An antibody Fv against a DUF1127 protein

The target was a DUF1127 domain-containing protein from Paracoccaceae: MSKQIALTAPMAHEPALLRTLVDRFSARRARNKVYRETLAELRALSDRDLRDLGMSRASIHSVAWEAAAGAR

The starting binder was an antibody Fv, numbered here sequentially along each chain: VH: QVQLQQSDAELVKPGASVKISCKASGYSVTILLMHWVKQKPEQGLEWIGYIHPNTGSTKYNEKFKGKATLTADKSSSTAYMQLNSLTSEDSAVYFCKMPNSGYWGQGTTLTVSS VL: DIVMTQSQKFMSTSLGNRVSVTCKASQNVGNKVAWFQQKPGQSPKTLIYSASSRFSGVPDRFTGSGSGTDFTLTINNVQSEDLAEYFCQQHNNYPLTFGGGTKLEIK

The predicted pose of the binder on its target:
Amino acid sequence: MSKQIALTAPMAHEPALLRTLVDRFSARRARNKVYRETLAELRALSDRDLRDLGMSRASIHSVAWEAAAGAR
Amino acid sequence: QVQLQQSDAELVKPGASVKISCKASGYSVTILLMHWVKQKPEQGLEWIGYIHPNTGSTKYNEKFKGKATLTADKSSSTAYMQLNSLTSEDSAVYFCKMPNSGYWGQGTTLTVSS
Amino acid sequence: DIVMTQSQKFMSTSLGNRVSVTCKASQNVGNKVAWFQQKPGQSPKTLIYSASSRFSGVPDRFTGSGSGTDFTLTINNVQSEDLAEYFCQQHNNYPLTFGGGTKLEIK
Repeated sequence: MSKQIALTAPMAHEPALLRTLVDRFSARRARNKVYRETLAELRALSDRDLRDLGMSRASIHSVAWEAAAGAR
Repeated sequence: QVQLQQSDAELVKPGASVKISCKASGYSVTILLMHWVKQKPEQGLEWIGYIHPNTGSTKYNEKFKGKATLTADKSSSTAYMQLNSLTSEDSAVYFCKMPNSGYWGQGTTLTVSS
Repeated sequence: DIVMTQSQKFMSTSLGNRVSVTCKASQNVGNKVAWFQQKPGQSPKTLIYSASSRFSGVPDRFTGSGSGTDFTLTINNVQSEDLAEYFCQQHNNYPLTFGGGTKLEIK
């Protein structure tokens, strides 16, 4: 009586390492999208509008980053 | 200059819910995140979460998931935070704030008392 | 979660002196740090954003410095109205986290 050699049929097309890399790419894309969209809206505001919001033209990048960081 | 005006102090019983408002005067807040922060006496500040009023997108501190629900009304430039199943641990001052380089609301004191 | 540590819970100084409030992040947060001032019975007010940029209307005697993990708020020529608690906060990672605060007393 001999043991049957079991066929393992791992049908994994995305090993755990590849899934992790895809997830990182998707998160980066989502963050970049939010950053660009937020920044575009802030750039459309006048300097006076920004000042009324407690911002300067220099601060809009920091604000856009804060929004983007939440997209992870 | 924009001002964040929060709703008045609340005194409520345990187990109740409360909805705190934060209205921006002068400009729409739909393009900026609105953050919510908790401060208990002699304790630090805790971030609760944010809402993006334009999209309705939210993010919560895990400590406040199920406790806090953030909503916004674009047409009135008002953000809301609902706190559920209140206990004495929820007694605090709650602030809305704009992103860094922005303004803070004046705070809303919540007292949960039997 | 990123822990923001203000090792100095209390500081005492005299009018006109220079004081430095420190804040340490448990990991690199770049320049994504803000400083807030909270006077007794008031809401916090933003002093510094992006580690070193002054918020609108903040006197230039307040300066921020640092990057990465070590941050400092320096108050030059301390005035009586500077009696307050000072908090650092990072916004590089969610959840946003605050330092425990440093209370400045004037003697």

The site lay mostly in the target's C-terminal half. It ran from helical Asp52 and Leu53, through a loop at Gly54 and Met55, along a helix bearing Ser59, Val63, Trp65, Glu66 and Ala67, to a tail at Gly70 and Arg72. Every structure and every effect on binding described here was predicted by computation, and none was measured.

Each mutant was compared with the parent, meaning the best design up to that point. Antibody residues are marked heavy or light, and the residues they touched belong to the target.

We begin with tyrosine in place of heavy Leu32 and serine in place of heavy Tyr103. The leucine had rested against Leu53 and Met55, and Tyr103 against Leu53 and Gly54. The modelled interaction became much weaker, and the mutant could not be placed reliably. Both substitutions altered the cover over Leu53, one adding bulk and the other removing a ring, so either could have been responsible.

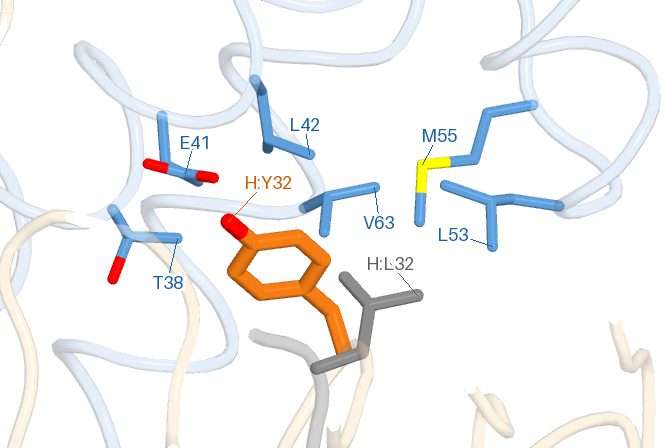
Tyrosine in place of heavy Leu32 near Leu42, Leu53 and Met55, with the old side chain gray, the new one orange and target residues blue. Dashes in these pictures mark polar contacts in a single prediction; the text counts only contacts that most of the models share.

The next mutant had histidine in place of heavy Lys59, which touched Gly70, and glutamate in place of light Lys32, which lay against Trp65. Together they weakened the modelled interaction and left the pose uncertain. A lysine can lay its long chain across a tryptophan ring, and a shorter, acidic residue may have done that poorly, but the pair did not separate the effects.

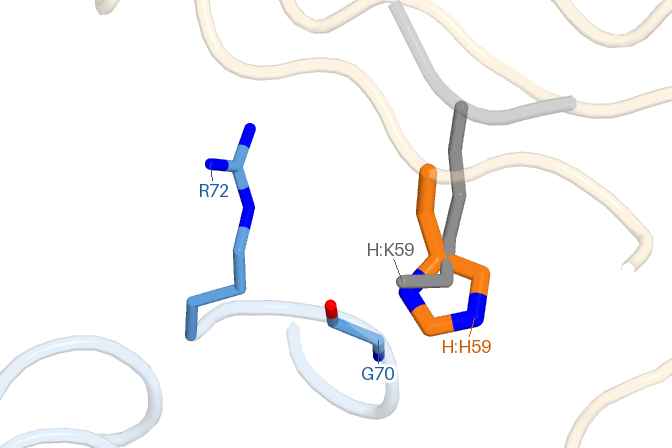
Histidine in place of heavy Lys59, with the target's Gly70 and Arg72.

Then came tryptophan in place of heavy Tyr103 and glycine in place of light Tyr49. These tyrosines had met Leu53 and Gly54, and Ser59, respectively. The result was a weaker modelled interaction, with no trustworthy pose. The larger ring might have crowded the target's loop, or the glycine might have left a gap beside its helix.

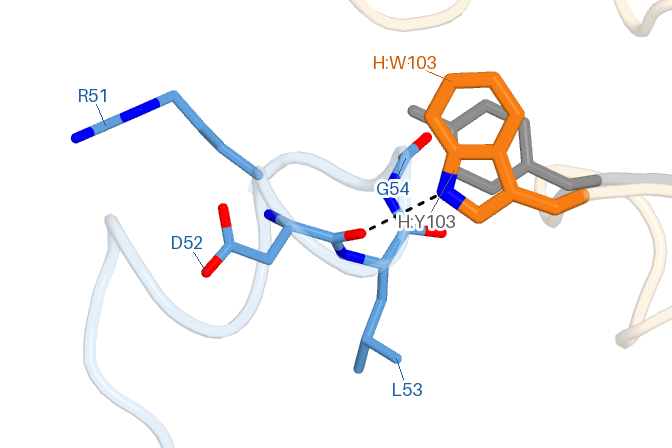
Tryptophan in place of heavy Tyr103, with the target's Arg51, Asp52, Leu53 and Gly54.

Phenylalanine in place of heavy Leu33, a neighbor of Ala67, was paired with leucine in place of light Lys32, the partner of Trp65. The modelled interaction weakened. No dependable structure emerged to show why, but extra hydrophobicity at these positions had not been enough.

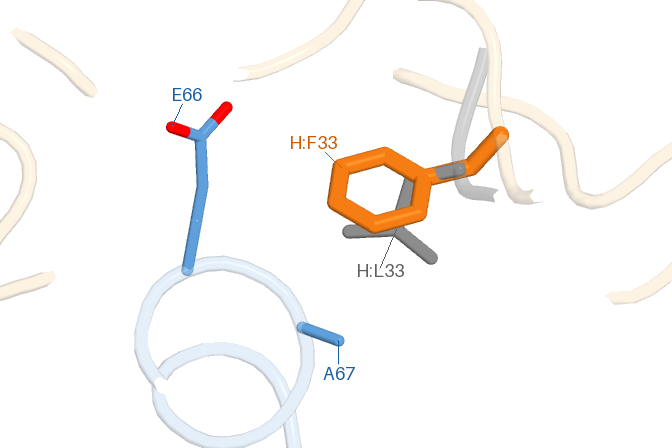
Phenylalanine in place of heavy Leu33, with the target's Glu66 and Ala67.

Another mutant carried threonine in place of light Tyr49 and phenylalanine in place of light Tyr94. The former had touched Ser59, while the latter hydrogen-bonded to the backbone of Glu66 and covered Ala69 and Gly70. Here the modelled interaction was far weaker and the binding mode unresolved. Phenylalanine lacks the hydroxyl that presumably made that bond, although losing the ring at light 49 could also have mattered.

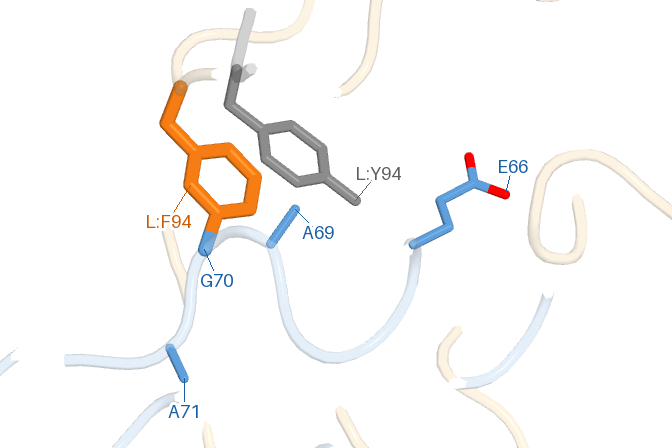
Phenylalanine in place of light Tyr94, with the target's Glu66, Ala69, Gly70 and Ala71.

Serine in place of heavy Gly102 was tried alone, at a position that only grazed Leu53 and Gly54. It made the modelled interaction weaker. The serine gained a backbone-to-backbone hydrogen bond with Gly54, and heavy Pro99 reached Glu66. However, heavy Asn100 lost its backbone bond to Glu66, heavy His35 stopped packing against that residue, and light Phe55 left Gly54. A side chain here probably shifted the third heavy loop, at a cost greater than the gain.

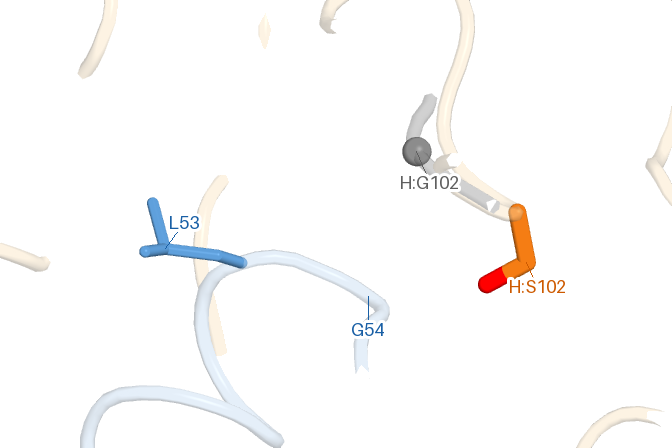
Serine in place of heavy Gly102, with the target's Leu53 and Gly54.

Isoleucine in place of light Tyr94, the residue spanning Glu66, Ala69 and Gly70, was also a single substitution. The modelled interaction fell off sharply, and no convincing pose remained. This time the loss belonged to one position. A branched aliphatic side chain offers neither a flat ring nor a hydroxyl, and the end of the target's helix seemed to need one or both.

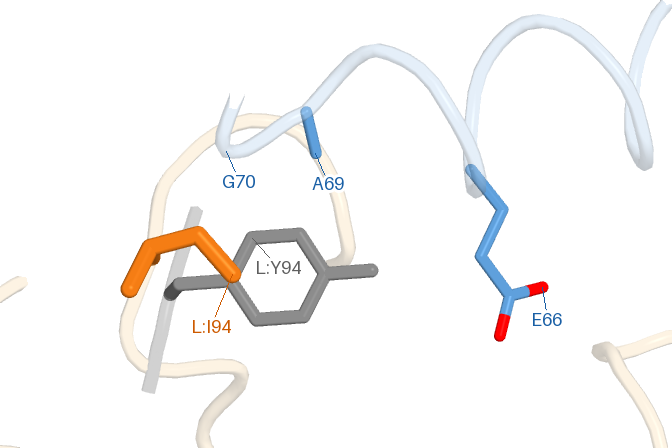
Isoleucine in place of light Tyr94, with the target's Glu66, Ala69 and Gly70.

Within the third heavy loop, one mutant combined leucine in place of heavy Pro99, which sat on Val63, with phenylalanine in place of heavy Ser101, which brushed Gly54, Met55, Ser59 and Val63. A much weaker modelled interaction followed, without a settled pose. This short loop may have had no room for the added bulk, or may have needed the proline to hold its shape.

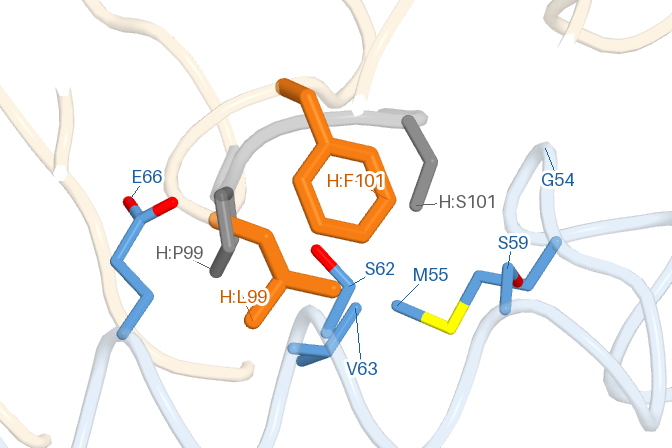
Phenylalanine in place of heavy Ser101 and leucine in place of heavy Pro99, laid onto the parent's pose near the target's Met55, Ser59 and Val63.

Next were methionine in place of heavy Leu33, beside Ala67, and tyrosine in place of heavy Asn100, which hydrogen-bonded to Ser62 and Glu66. The modelled interaction weakened greatly, and the placement became unreliable. A large ring could have disturbed the polar contacts around Glu66, though this mutant alone could not assign blame.

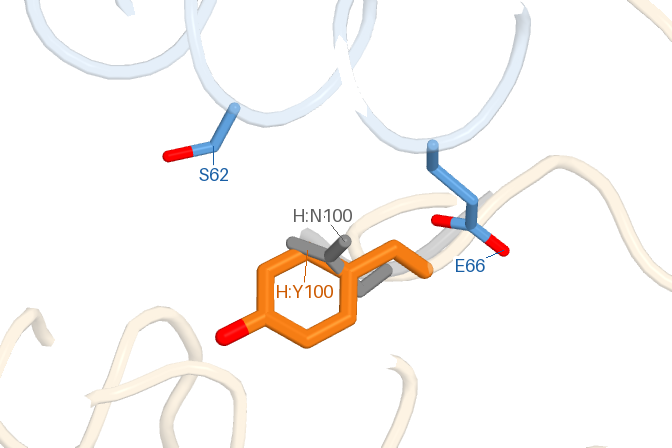
Tyrosine in place of heavy Asn100, with the target's Ser62 and Glu66.

Leucine in place of heavy Ile31, which touched Glu41, came with aspartate in place of heavy Lys59, next to Gly70. This pair gave a weaker modelled interaction. An acid near the target's Arg72 might have seemed attractive, but with no credible pose the contacts offered no explanation.

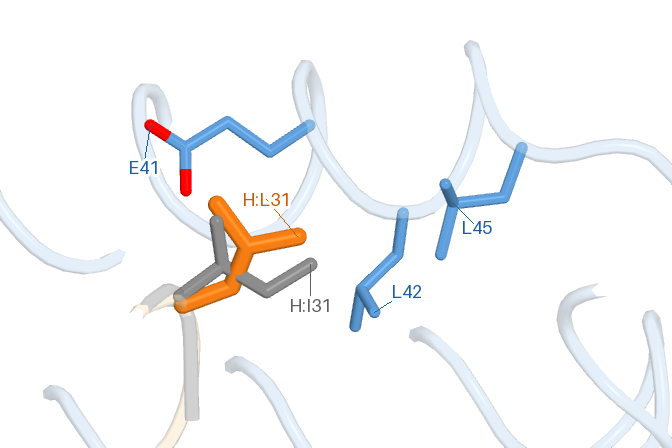
Leucine in place of heavy Ile31, with the target's Glu41, Leu42 and Leu45.

Another pairing put proline in place of heavy Ser101 and alanine in place of light Phe55. The serine had made only glancing contacts, and the phenylalanine had leaned on Gly54. The modelled interaction grew stronger, and this mutant became the parent, carrying both substitutions forward.

The proline packed against Met55 and Ser59, while the alanine made no lasting contact. Heavy Tyr103 gained a hydrogen bond to the backbone of Gly54 and light Tyr49 reached Ser62, although heavy Asn100 lost its bond to Ser62 and light His91 its packing on Glu66. A compact ring plausibly filled the space and stiffened the loop, but removing the phenylalanine may also have helped.

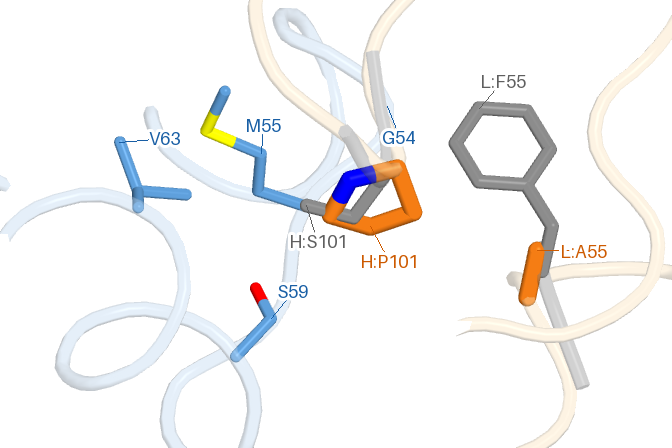
Proline in place of heavy Ser101 and alanine in place of light Phe55, with the target's Gly54, Met55, Ser59 and Val63.

On this parent, serine in place of heavy Gly102 was tried again, the glycine now skimming Leu53, Gly54 and Met55. The modelled interaction was much weaker, with no well-defined pose. Having lost ground on both parents, the substitution suggested that the loop needed glycine's small size or its backbone freedom.

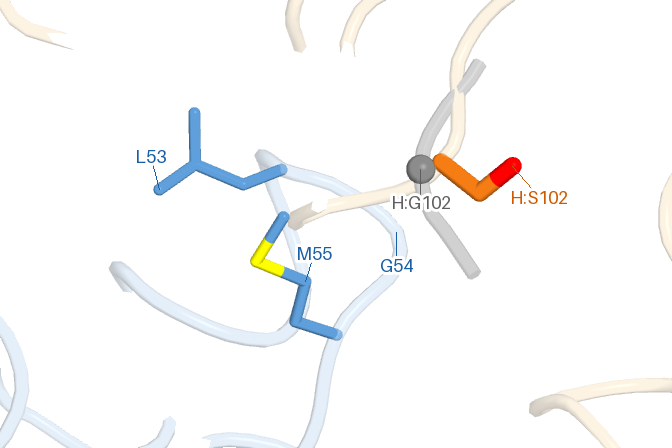
Serine in place of heavy Gly102, laid onto the parent's pose near the target's Leu53, Gly54 and Met55.

Valine in place of heavy Pro99 was combined with arginine in place of heavy Asn100. The proline had contacted Val63, and the asparagine's backbone had bonded to Glu66. These substitutions greatly weakened the modelled interaction and left no clear binding mode. Arginine could in principle pair with Glu66, but its length, or the loss of the proline, may have upset the loop.

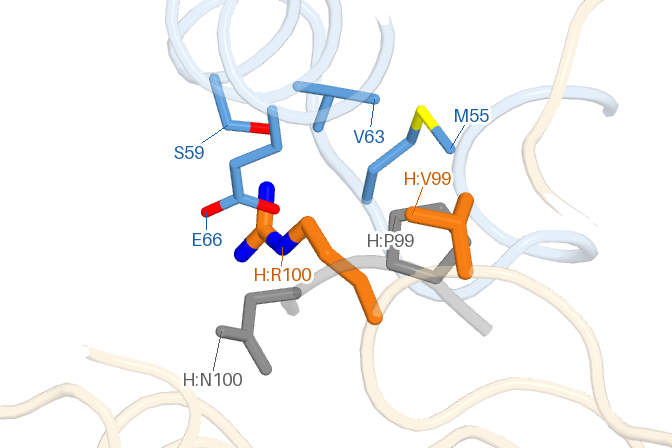
Arginine in place of heavy Asn100 and valine in place of heavy Pro99, with the target's Met55, Ser59, Val63 and Glu66.

The following mutant had isoleucine in place of heavy Tyr27, which had no persistent contact in this parent, and lysine in place of light Tyr94, still bonded to Glu66 and covering Ala69 and Gly70. The modelled interaction came out far weaker, and the pose was doubtful. This fitted the earlier losses at light 94, though heavy Tyr27 might also have been supporting its own loop.

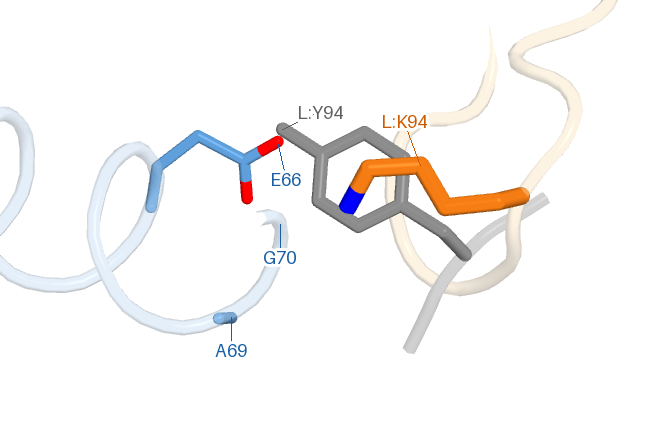
Lysine in place of light Tyr94, with the target's Glu66, Ala69 and Gly70.

Histidine in place of heavy Lys59 then returned on its own. The lysine touched Gly70, with its positive charge close to that of Arg72. The substitution strengthened the modelled interaction and was kept in the new parent. Histidine stayed against Gly70 and hydrogen-bonded to its backbone, and being mostly neutral it probably eased the repulsion. In hindsight, glutamate at light 32 was the likelier problem in the earlier pair, although the parent had since changed.

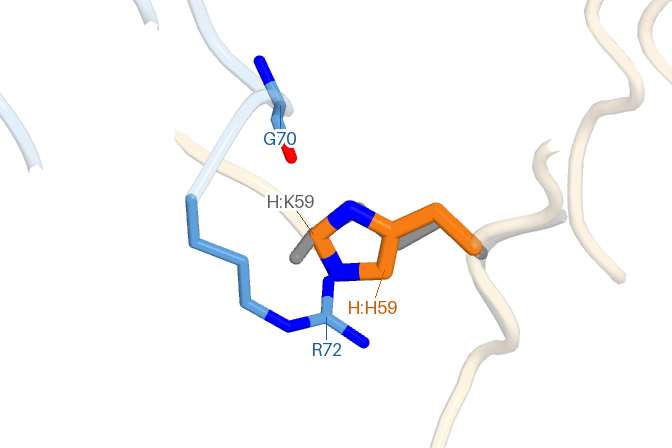
Histidine in place of heavy Lys59, with the target's Gly70 and Arg72.

Methionine in place of heavy Leu33, on Ala67, was now joined by threonine in place of heavy Asn100, whose backbone bonded to Glu66. The modelled interaction got stronger, and both substitutions passed into the parent.

Methionine reached Glu66 as well as Ala67, and threonine kept the backbone bond. Heavy His35 packed against Glu66, and heavy His52 met Ala67 and bonded to its backbone, while heavy Leu32 left Met55 and light Tyr49 left Ser62. A flexible methionine and a small threonine may have let the helix settle closer, though neither was tested alone. The result also pointed toward tyrosine at heavy 100 as the trouble in the earlier methionine mutant.

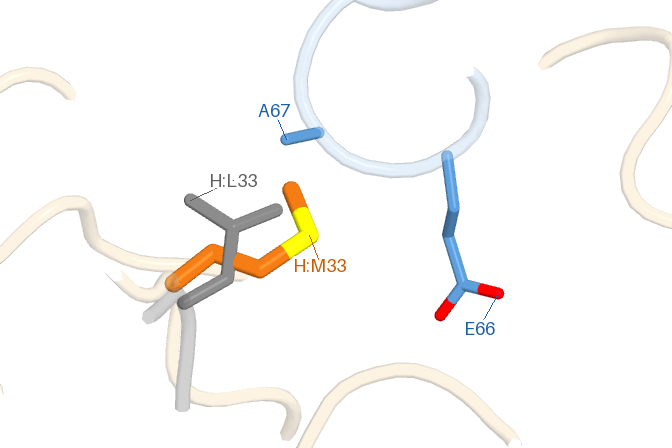
Methionine in place of heavy Leu33, with the target's Glu66 and Ala67.

Aspartate in place of heavy Tyr27, which made no stable contact, accompanied tryptophan in place of heavy Tyr50, which lay against Gly70 and bonded to its backbone. The modelled interaction became far weaker. Neither new residue held the target, heavy His35 lost its hydrogen bond to Glu66, and heavy His52 left Ala67. New contacts around Asp52, Leu53 and Met55 did not compensate. The bulkier ring may have displaced the target's tail, though the aspartate could have contributed.

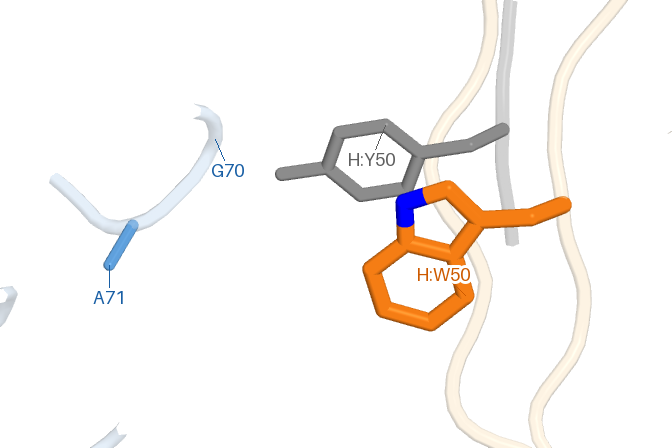
Tryptophan in place of heavy Tyr50, with the target's Gly70 and Ala71.

Phenylalanine in place of heavy Met33 was tried with lysine in place of heavy His59. The methionine had packed against Glu66 and Ala67, and the histidine had by now bonded to both Gly70 and Arg72. The modelled interaction weakened.

Phenylalanine touched the same residues as methionine, and lysine kept the Gly70 contacts, including the hydrogen bond, but not the bond to Arg72. Heavy His52 left Ala67 and heavy His35 no longer packed against Glu66, while light Tyr49 regained Ser62. A rigid ring may have held the helix away, and the positive charge was back near Arg72.

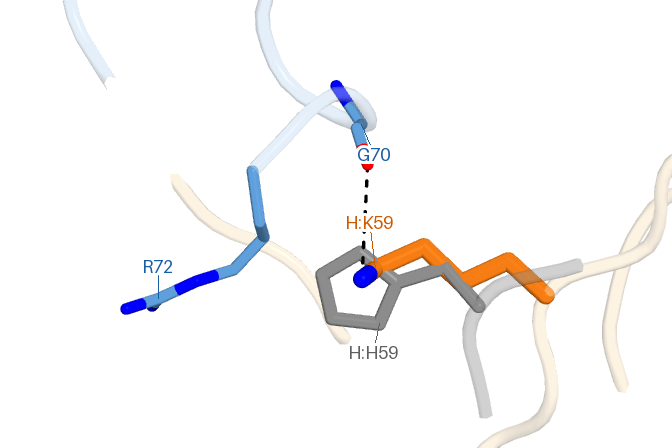
Lysine in place of heavy His59, with the target's Gly70 and Arg72.

The best design therefore carried heavy Met33, His59, Thr100 and Pro101, along with light Ala55. Its interface was predicted with confidence, and its modelled interaction was far stronger than at the start.

Its sequence was: VH: QVQLQQSDAELVKPGASVKISCKASGYSVTILMMHWVKQKPEQGLEWIGYIHPNTGSTHYNEKFKGKATLTADKSSSTAYMQLNSLTSEDSAVYFCKMPTPGYWGQGTTLTVSS VL: DIVMTQSQKFMSTSLGNRVSVTCKASQNVGNKVAWFQQKPGQSPKTLIYSASSRASGVPDRFTGSGSGTDFTLTINNVQSEDLAEYFCQQHNNYPLTFGGGTKLEIK

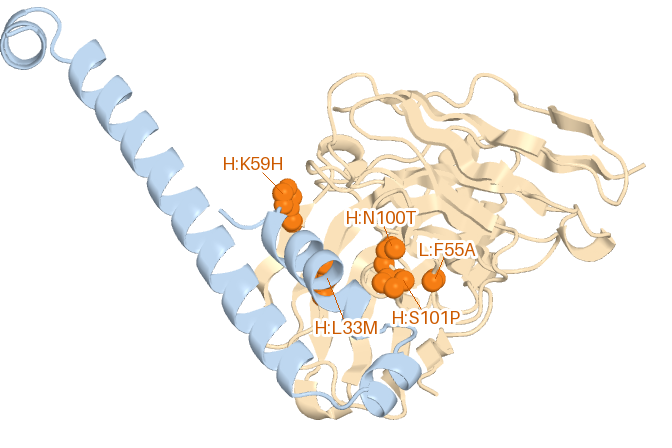
The final complex, with the target pale blue, the binder pale orange and the side chains that differ from the start as orange spheres.

So what did this target want? The predictions favored a polar setting for its Glu66, with hydrogen bonds from heavy His35, light His91 and the backbone of heavy Thr100, and a salt bridge from heavy Lys97. At the end of that helix and along the tail, they favored rings able to hydrogen-bond: tyrosine at light 94 and heavy 50, and histidine at heavy 52 and 59. Flexible methionine at heavy 33 suited Ala67, and light Lys32 remained against Trp65.

From the target's Leu53 to Val63, the predictions favored a compact third heavy loop, with prolines at 99 and 101, a small polar residue at 100, glycine at 102 and tyrosine at 103. They argued against replacing heavy Gly102 or light Tyr94, and against a lysine beside the target's Arg72. Less certainly, since those substitutions came in pairs, they also argued against added bulk at heavy 33, 50 and 99 to 101.